# Mutations in a minibinder for the co-chaperone HscB

The surface covered by this binder is mostly helical. Three leucines of the target, L45, L48 and L68, give it a greasy character. Around them lie positive charges (R41, R49, R65 and R86), the acidic residues D54 and E69, and a polar stretch containing T71, T72 and N75. H52, in a loop, and its neighbor P53 complete the site. The target is the co-chaperone protein HscB homolog from Acidithiobacillaceae, possibly one domain of it. HscB proteins assist a partner chaperone in building iron-sulfur clusters.

Target sequence: MEAGAALCPQCGALQPFDPSLSLFAILGLAEGFVIDPAALRSAALERLRAVHPDRFAQADGRTQRQSLEWTTRLNEAQAVLGDPLRRGDYLFSRHFGQSALGEEMGSLRDPEVLMRQMERREALEEAAAVRDQAALERLRAEAHAEEKQIEEQLAASFTAPEAGRIAPLLQEWQYLRKFLAEIDQYEERWDFA

The binder is a minibinder of 87 residues, and it meets the target mainly through its strands.

Starting binder sequence: MRVEVFISINGYSEELLDLIRKYVEENPEAKMSMNPKFYEADGIEVMFADIIVYMTRESAERFKRFLERLERRFGGKAFIYAEILED

The predicted pose of the binder on its target:
Amino acid sequence: MEAGAALCPQCGALQPFDPSLSLFAILGLAEGFVIDPAALRSAALERLRAVHPDRFAQADGRTQRQSLEWTTRLNEAQAVLGDPLRRGDYLFSRHFGQSALGEEMGSLRDPEVLMRQMERREALEEAAAVRDQAALERLRAEAHAEEKQIEEQLAASFTAPEAGRIAPLLQEWQYLRKFLAEIDQYEERWDFA
Amino acid sequence: MRVEVFISINGYSEELLDLIRKYVEENPEAKMSMNPKFYEADGIEVMFADIIVYMTRESAERFKRFLERLERRFGGKAFIYAEILED
Repeated sequence: MEAGAALCPQCGALQPFDPSLSLFAILGLAEGFVIDPAALRSAALERLRAVHPDRFAQADGRTQRQSLEWTTRLNEAQAVLGDPLRRGDYLFSRHFGQSALGEEMGSLRDPEVLMRQMERREALEEAAAVRDQAALERLRAEAHAEEKQIEEQLAASFTAPEAGRIAPLLQEWQYLRKFLAEIDQYEERWDFA
Repeated sequence: MRVEVFISINGYSEELLDLIRKYVEENPEAKMSMNPKFYEADGIEVMFADIIVYMTRESAERFKRFLERLERRFGGKAFIYAEILED
């Protein structure tokens, strides 16, 4: 059945959502860090169309509720798996029982990584102090290049998952995302100032 | 030559709808019909929006690129489908 677990293959009836399904199973995708973005989008659209609440407007209240629950879960699956950082942390939690990005795993401890982050912070503060937009664009480009390198390292690391290797990569990526958001905030303030 | 852009949004965000509205309002030749829908049962809430925008083909292509950027900005809180309907 192309609509996945949501529809009975014999009669087409909408089925209750199964909370034990992984996000990958909800979208009918193989579990893994590397996902074809087009395949993910196509799987999400197909399933969202199949469970759309308008299809069940004349059904009983239980069926209407089930269509909303499936819609919510499909949107969540697409949101998490569509973002490779969130996808990586989801996979990490499936392998190791907890998020790499929560307080329990601790913060970055590698001195070289910490030094790199301090240097980025200093460069951003220097560029912002004089409104050097060309420097901000260089910092943004460098951060995006590092995100790509981390994504490649995660793709390789998930072939033989080890928490000590993967968690620092996810944590560094989260820092880069925050750093990129700060660049956006400086540029936004300059446009309004 | 005018075309229709049909947009279906899965996921609720007043901010998202406001940004689309403002984008279209900056194009004085464009006309928009926006139909947000809200569904609720037993504490589960889902929002959809159907939007039709009439504009030139050139503007429609730019609008689709804007919608793609907007979807990325909302980080999966909304899923935006957009299609330029040929006449």

In the starting model, binder residues Y39, I44, V46 and F48 lie along the target's P53, L68 and T71, while F79 and Y81 cover the region around L45. Three salt bridges frame the contact, each written binder residue first: K37 with D54, D42 with R65, and E71 with R41. All structures and all effects described here were computed from models of the interface; none was measured in an experiment. Each step is compared with the baseline, the best design up to that point.

Step 1. The mutation I9->V, in the binder's first strand, left predicted affinity essentially unchanged, so the starting design remained the baseline. Isoleucine had no steady contact with the target, and neither did valine. The two side chains are both nonpolar and differ little in size, which probably explains the small effect.

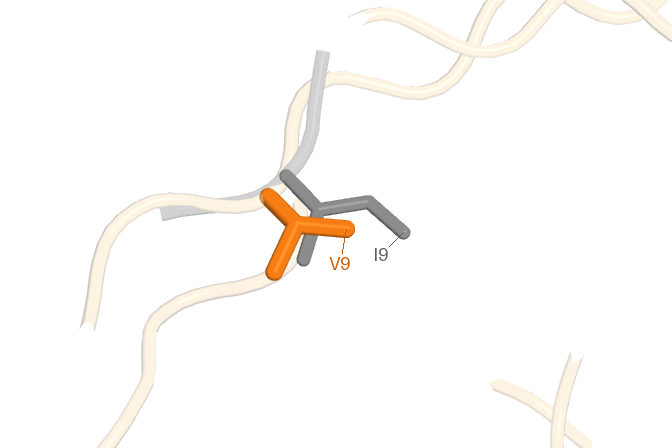
Close-up of I9->V, with the old side chain in gray and the new one in orange; target residues would be blue, but none is close enough to be drawn. These views use one predicted model apiece and draw its polar contacts as dashes; the text follows the consensus of the predictions, so the two can differ.

Step 2. A41->G, in the second strand, is predicted to weaken binding, and the baseline stayed as it was. A41 packed against the target's R65. With glycine the model gave no dependable placement of the binder, so the new contacts cannot be read. Glycine has no side chain to offer R65, and that loss may have contributed.

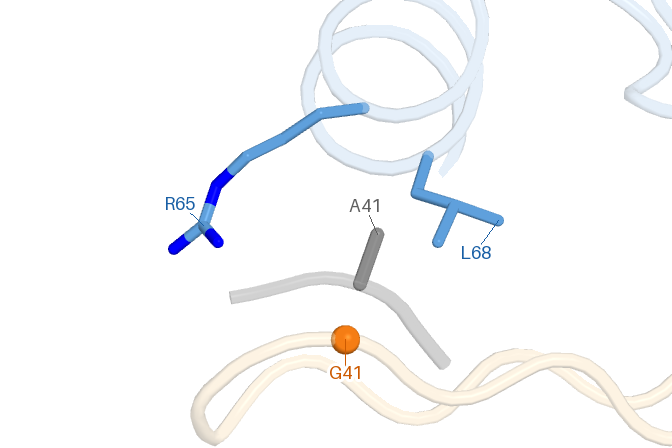
Close-up of A41->G beside target residues R65 and L68.

Step 3. K37->R + I44->E came out behind in the prediction, and neither mutation was kept. K37, in strand 2, formed a salt bridge with the target's D54; I44, in strand 3, packed on R65, L68 and E69. The altered binder had no reliable modelled pose. Arginine keeps the positive charge at position 37, whereas glutamate puts a negative charge where a nonpolar side chain had met L68, a likely mismatch. Still, the pair was tested together, so the loss cannot be assigned to either one.

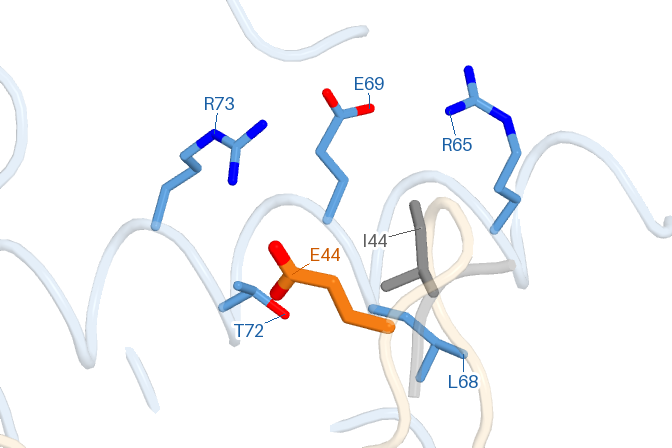
Close-up of I44->E, laid onto the earlier design's pose, with target residues R65, L68, E69, T72 and R73.

Step 4. For Y39->R + A41->L, both in strand 2, predicted binding was weaker than the baseline, which carried on unaltered. Y39 had packed on the target's P53, D54 and L68 and hydrogen-bonded to D54, and A41 had packed on R65. Neither replacement could be placed with confidence. Leucine is much bulkier than alanine and may crowd the site, but this step alone does not separate its effect from that of the lost tyrosine.

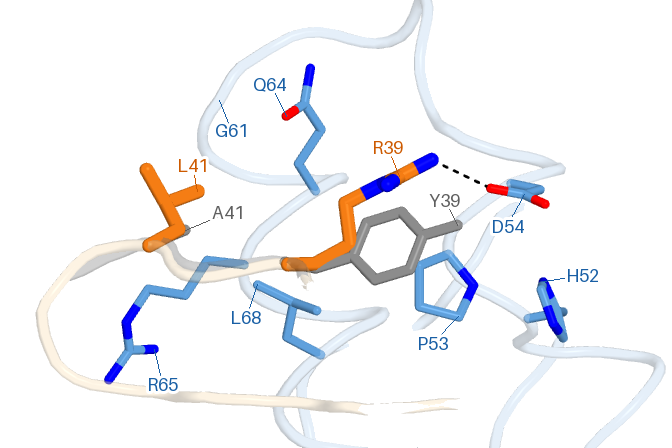
Close-up of Y39->R + A41->L near target residues H52, P53, D54, G61, Q64, R65 and L68.

Step 5. Y81->W, in the fourth strand, had a predicted effect close to zero, and the baseline was retained. Tyrosine packed on the target's L45, and tryptophan did the same. Both are large aromatic side chains, so either can plausibly cover this leucine.

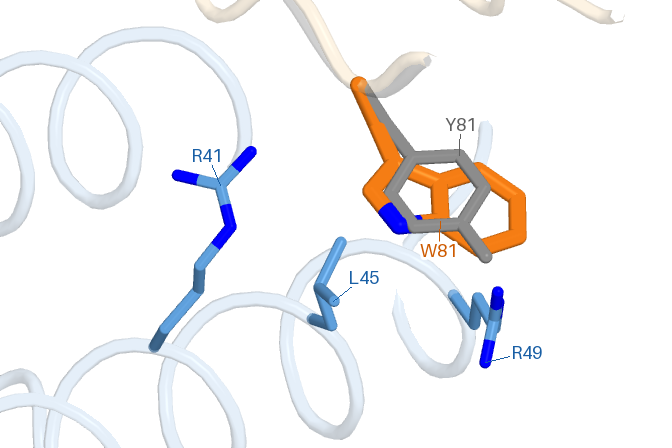
Close-up of Y81->W, the old binder laid onto the new pose, with target residues R41, L45 and R49.

Step 6. G76->R, in the loop before strand 4, neither raised nor lowered predicted affinity appreciably, and the mutation was not carried forward. G76 had only grazed the target's A79. The arginine packed on R86, but this set two positive charges close together, and their repulsion may have offset the added contact. Elsewhere, the backbone of the binder's N10 gained a hydrogen bond to the target's N75.

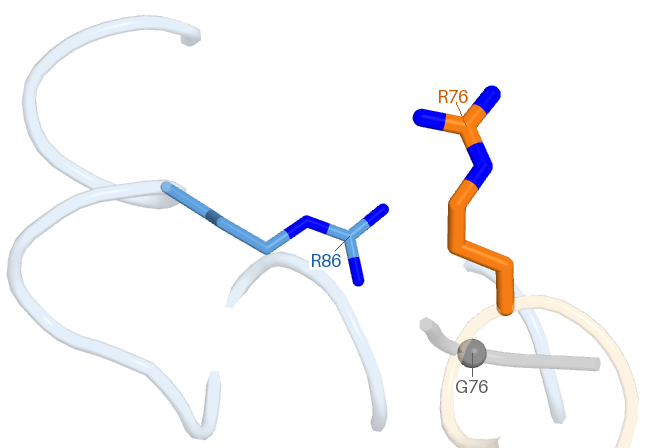
Close-up of G76->R, the old binder laid onto the new pose, with target residue R86.

Step 7. N10->L + A41->L is predicted to weaken binding, so the baseline held. N10, in strand 1, had made only light contact with the target's L48 and N75, while A41 packed on R65. The model offered no trustworthy pose for the double mutant. As in step 4, the size of leucine at position 41 is a possible cause, but the contribution of N10->L remains unknown.

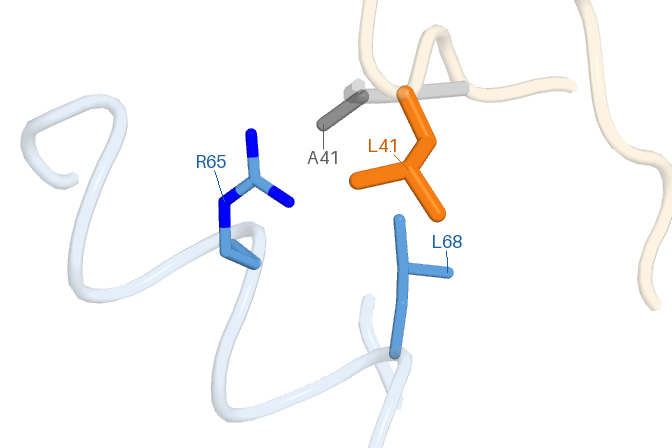
Close-up of A41->L beside target residues R65 and L68.

Step 8. With E40->K + F74->R, predicted affinity fell, and both mutations were dropped. E40, in strand 2, barely reached the target's L68, and F74, in helix 2, had no steady contact with the target at all. The new binder could not be positioned reliably. The contacts therefore do not explain the loss, nor do they show which mutation was responsible.

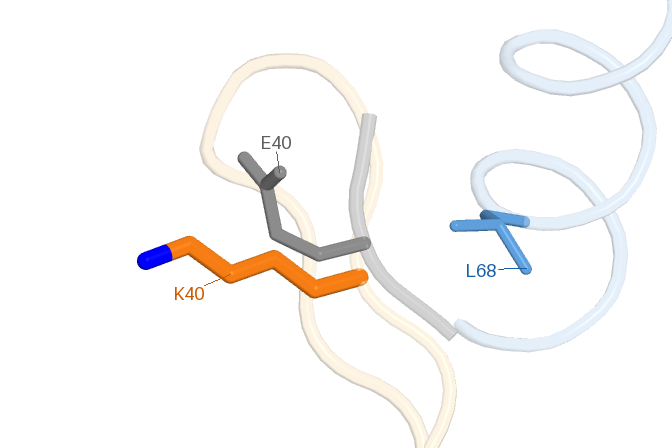
Close-up of E40->K beside target residue L68.

Step 9. A41->L, now on its own, came out behind the baseline in the prediction and was not adopted. The alanine's packing on the target's R65 was replaced by an uncertain pose. This isolates one part of steps 4 and 7: leucine at position 41 is enough to lower the prediction without a partner. Its extra bulk is the likeliest reason.

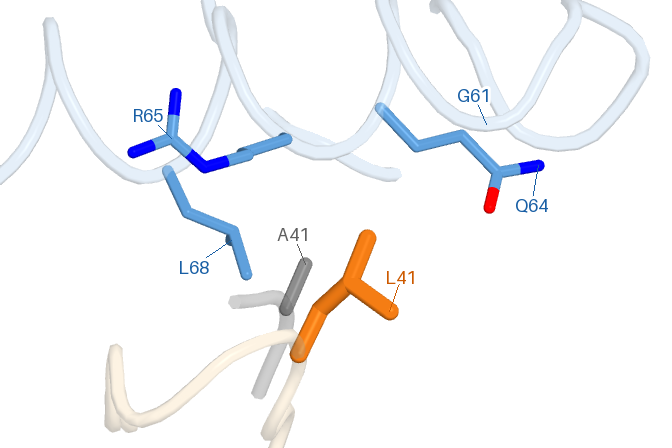
Close-up of A41->L near target residues G61, Q64, R65 and L68.

Step 10. A41->P also had a negative predicted effect, leaving the baseline in place. The starting contact was again alanine against the target's R65, and again no firm pose emerged for the mutant. Proline cannot supply the backbone NH that other residues have, which may suit a strand poorly.

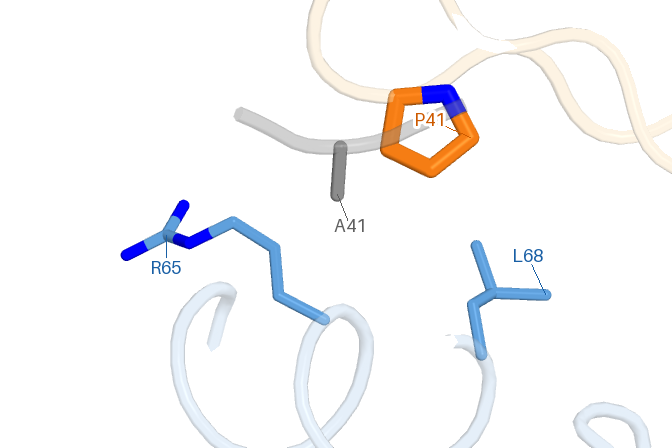
Close-up of A41->P beside target residues R65 and L68.

Step 11. Y39->A, in strand 2, is predicted to weaken binding, and tyrosine was kept. Y39 packed on the target's P53, D54 and L68 and made a hydrogen bond to D54. Alanine is too small to cover the same area and has no hydroxyl group, so both kinds of contact were probably lost, although the mutant's pose was too uncertain to confirm it.

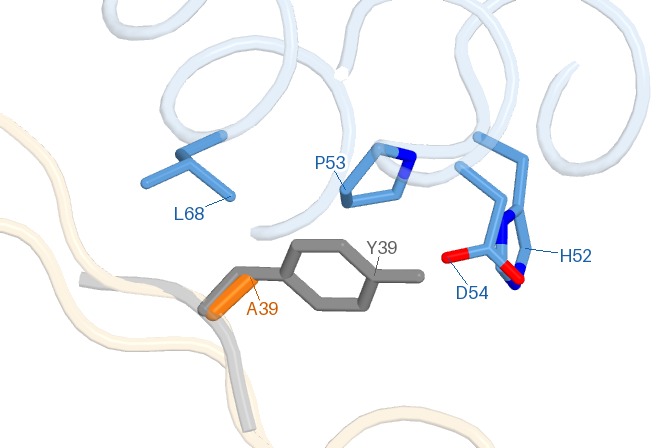
Close-up of Y39->A near target residues H52, P53, D54 and L68.

Step 12. N10->T, in strand 1, is predicted to strengthen binding by a large margin, and it became part of the new baseline. Asparagine had only brushed the target's L48 and N75; with threonine, the binder's backbone at this position hydrogen-bonded to N75. That bond is unlikely to be the whole explanation, since a similar one appeared in step 6 without a benefit. The contacts leave the size of the gain partly unexplained.

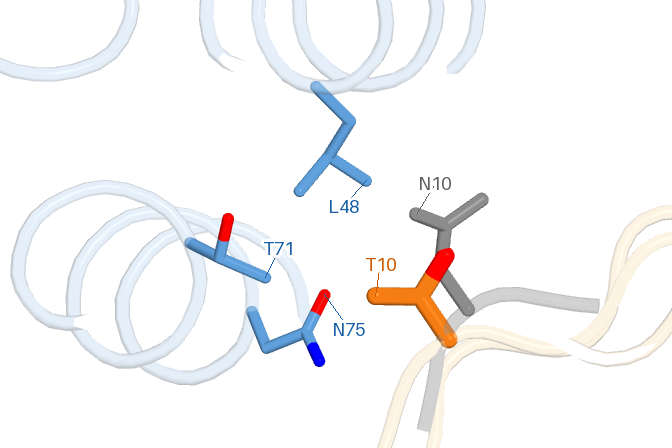
Close-up of N10->T near target residues L48, T71 and N75.

Step 13. A41->S + L85->K, made on the T10 baseline, gave predicted binding on a par with it, and neither was carried forward. Serine packed on the target's R65 just as alanine had. At position 85, in strand 4, neither leucine nor lysine had a steady contact with the target. Serine is only slightly larger than alanine, which may be why this position accepted it.

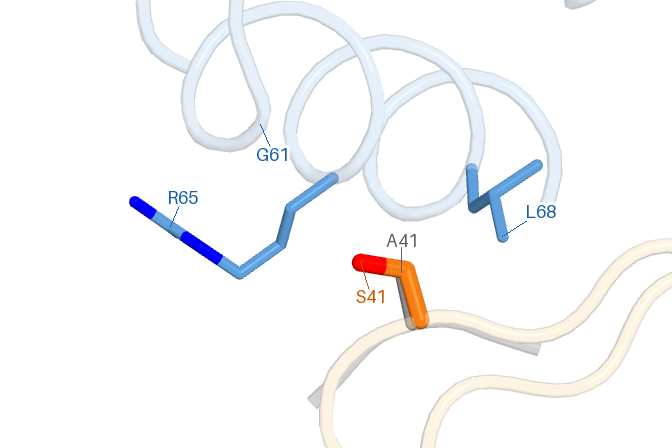
Close-up of A41->S near target residues G61, R65 and L68.

Step 14. G75->A, in the loop after helix 2, lowered predicted affinity, and the baseline remained the T10 design. Glycine had lightly touched the target's R86; alanine lightly touched both A79 and R86. Meanwhile, the salt bridge between the binder's E71 and the target's R41 disappeared. Losing that pairing of opposite charges may account for some of the decline.

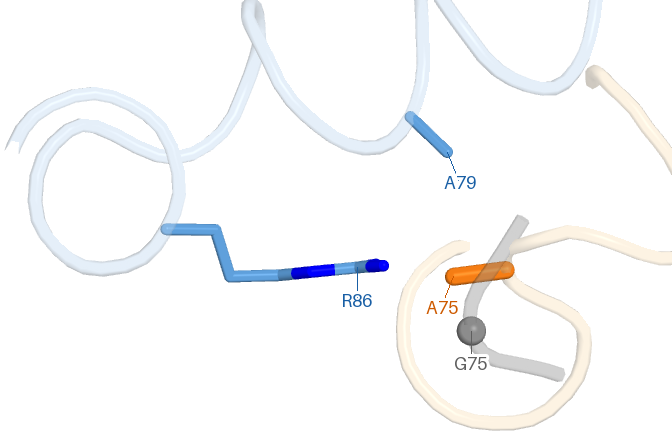
Close-up of G75->A beside target residues A79 and R86.

Step 15. I9->V + M55->F came out far ahead in the prediction, and both mutations joined T10 in the baseline. V9 only grazed the target's N75, and position 55, in strand 3, had no steady target contact before or after. The visible gain was at the unmutated F6 of the binder, which now packed on the target's L45, L48 and R49, while the backbone hydrogen bond from T10 to N75 was lost. The added nonpolar contact at F6 may underlie the improvement. I9->V alone did little in step 1, but that was on a different baseline, so the credit stays with the pair.

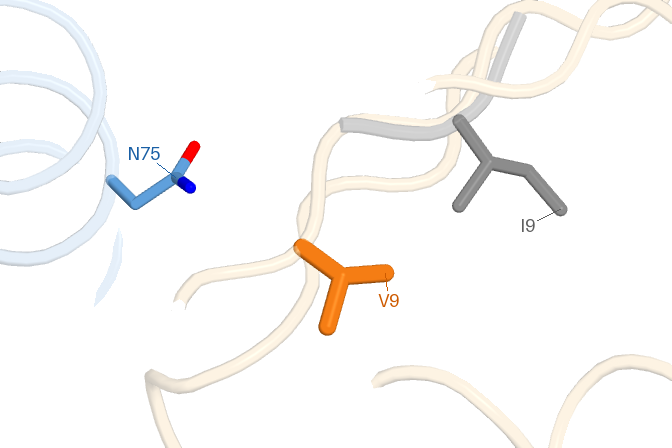
Close-up of I9->V, the old binder laid onto the new pose, with target residue N75.

Step 16. F79->K, in strand 4, is predicted to weaken binding severely, and phenylalanine was retained. F79 packed on the target's R41, A44, L45, L48 and Q78. No credible pose was found with lysine. Placing a positive charge among leucines and next to R41 is a probable cause.

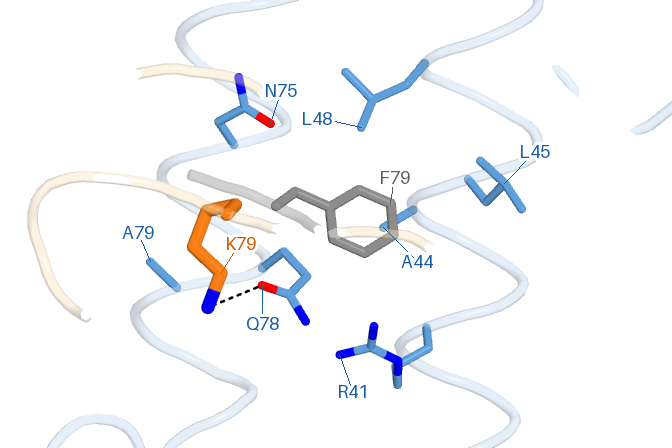
Close-up of F79->K near target residues R41, A44, L45, L48, N75, Q78 and A79.

Step 17. I80->V, the next residue in strand 4, made no real difference to predicted affinity, and the baseline did not change. The binder's backbone at position 80 hydrogen-bonded to the target's R41 with either residue. Because the side chain does not make this bond, a modest trim in its size would be expected to matter little.

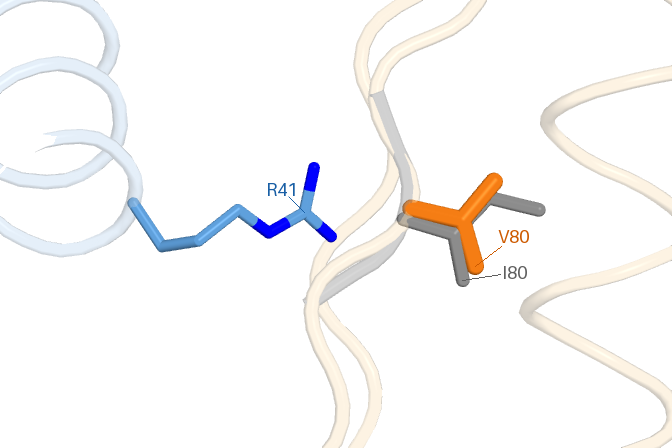
Close-up of I80->V beside target residue R41.

Step 18. F48->L + K77->V produced predicted binding level with the baseline, so neither was adopted. The binder's F48, in strand 3, packed on the target's H52, P53 and T71; its leucine replacement kept H52 and P53 but lost T71. Position 77, in the loop, touched N75 only lightly in both forms. Contacts from F6 to R49 and from Y39 to H52 also disappeared. Leucine is still nonpolar, which may be why the prediction held despite these losses.

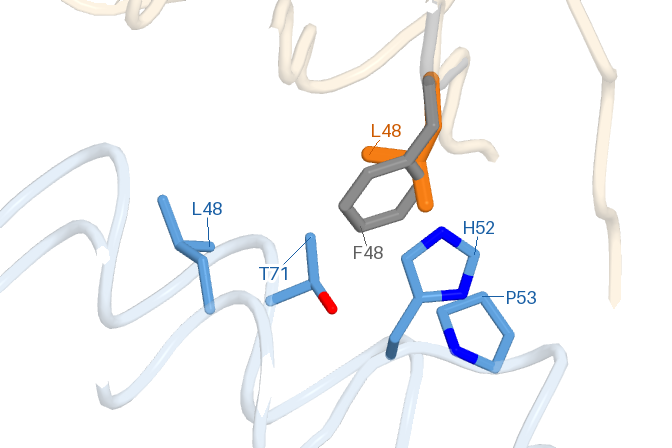
Close-up of F48->L near target residues L48, H52, P53 and T71.

The overall best design is therefore the one from step 15, which carries I9->V, N10->T and M55->F. Its predicted binding is far stronger than that of the starting design, and its modelled interface is confident.

Final binder sequence: MRVEVFISVTGYSEELLDLIRKYVEENPEAKMSMNPKFYEADGIEVMFADIIVYFTRESAERFKRFLERLERRFGGKAFIYAEILED

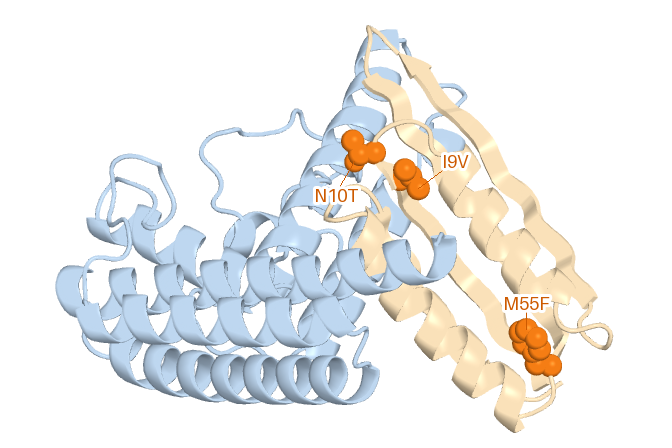
The whole final complex, with the target in pale blue, the binder in pale orange, and the side chains that differ from the start shown as orange spheres.

What this target wants from a binder, as far as the predictions show, is nonpolar cover over its leucines, bordered by well-matched polar and charged contacts. Around L45 and L48, the predictions strongly favor an aromatic residue at binder position 79 over lysine. Position 81 accepts tyrosine or tryptophan, and F6 adds cover in the final model. Near P53 and L68, tyrosine is favored over alanine at position 39. Phenylalanine or leucine appears to serve at position 48, though leucine was tried only alongside another mutation. Isoleucine at position 44 fits the same pattern, but glutamate there was likewise never tested alone.

Position 41, facing R65, calls for a small side chain: alanine held, serine held in a pair, and glycine, leucine and proline all fell behind. At position 10, near N75, threonine is strongly favored over asparagine. V9 and F55 are best treated as a pair until each is tested on the current design. The salt bridges from K37 to D54, D42 to R65 and E71 to R41 suit the target's charges, although none was tested in isolation. The predictions also advise against adding a methyl group at G75, and they show no benefit from placing another positive charge beside R86.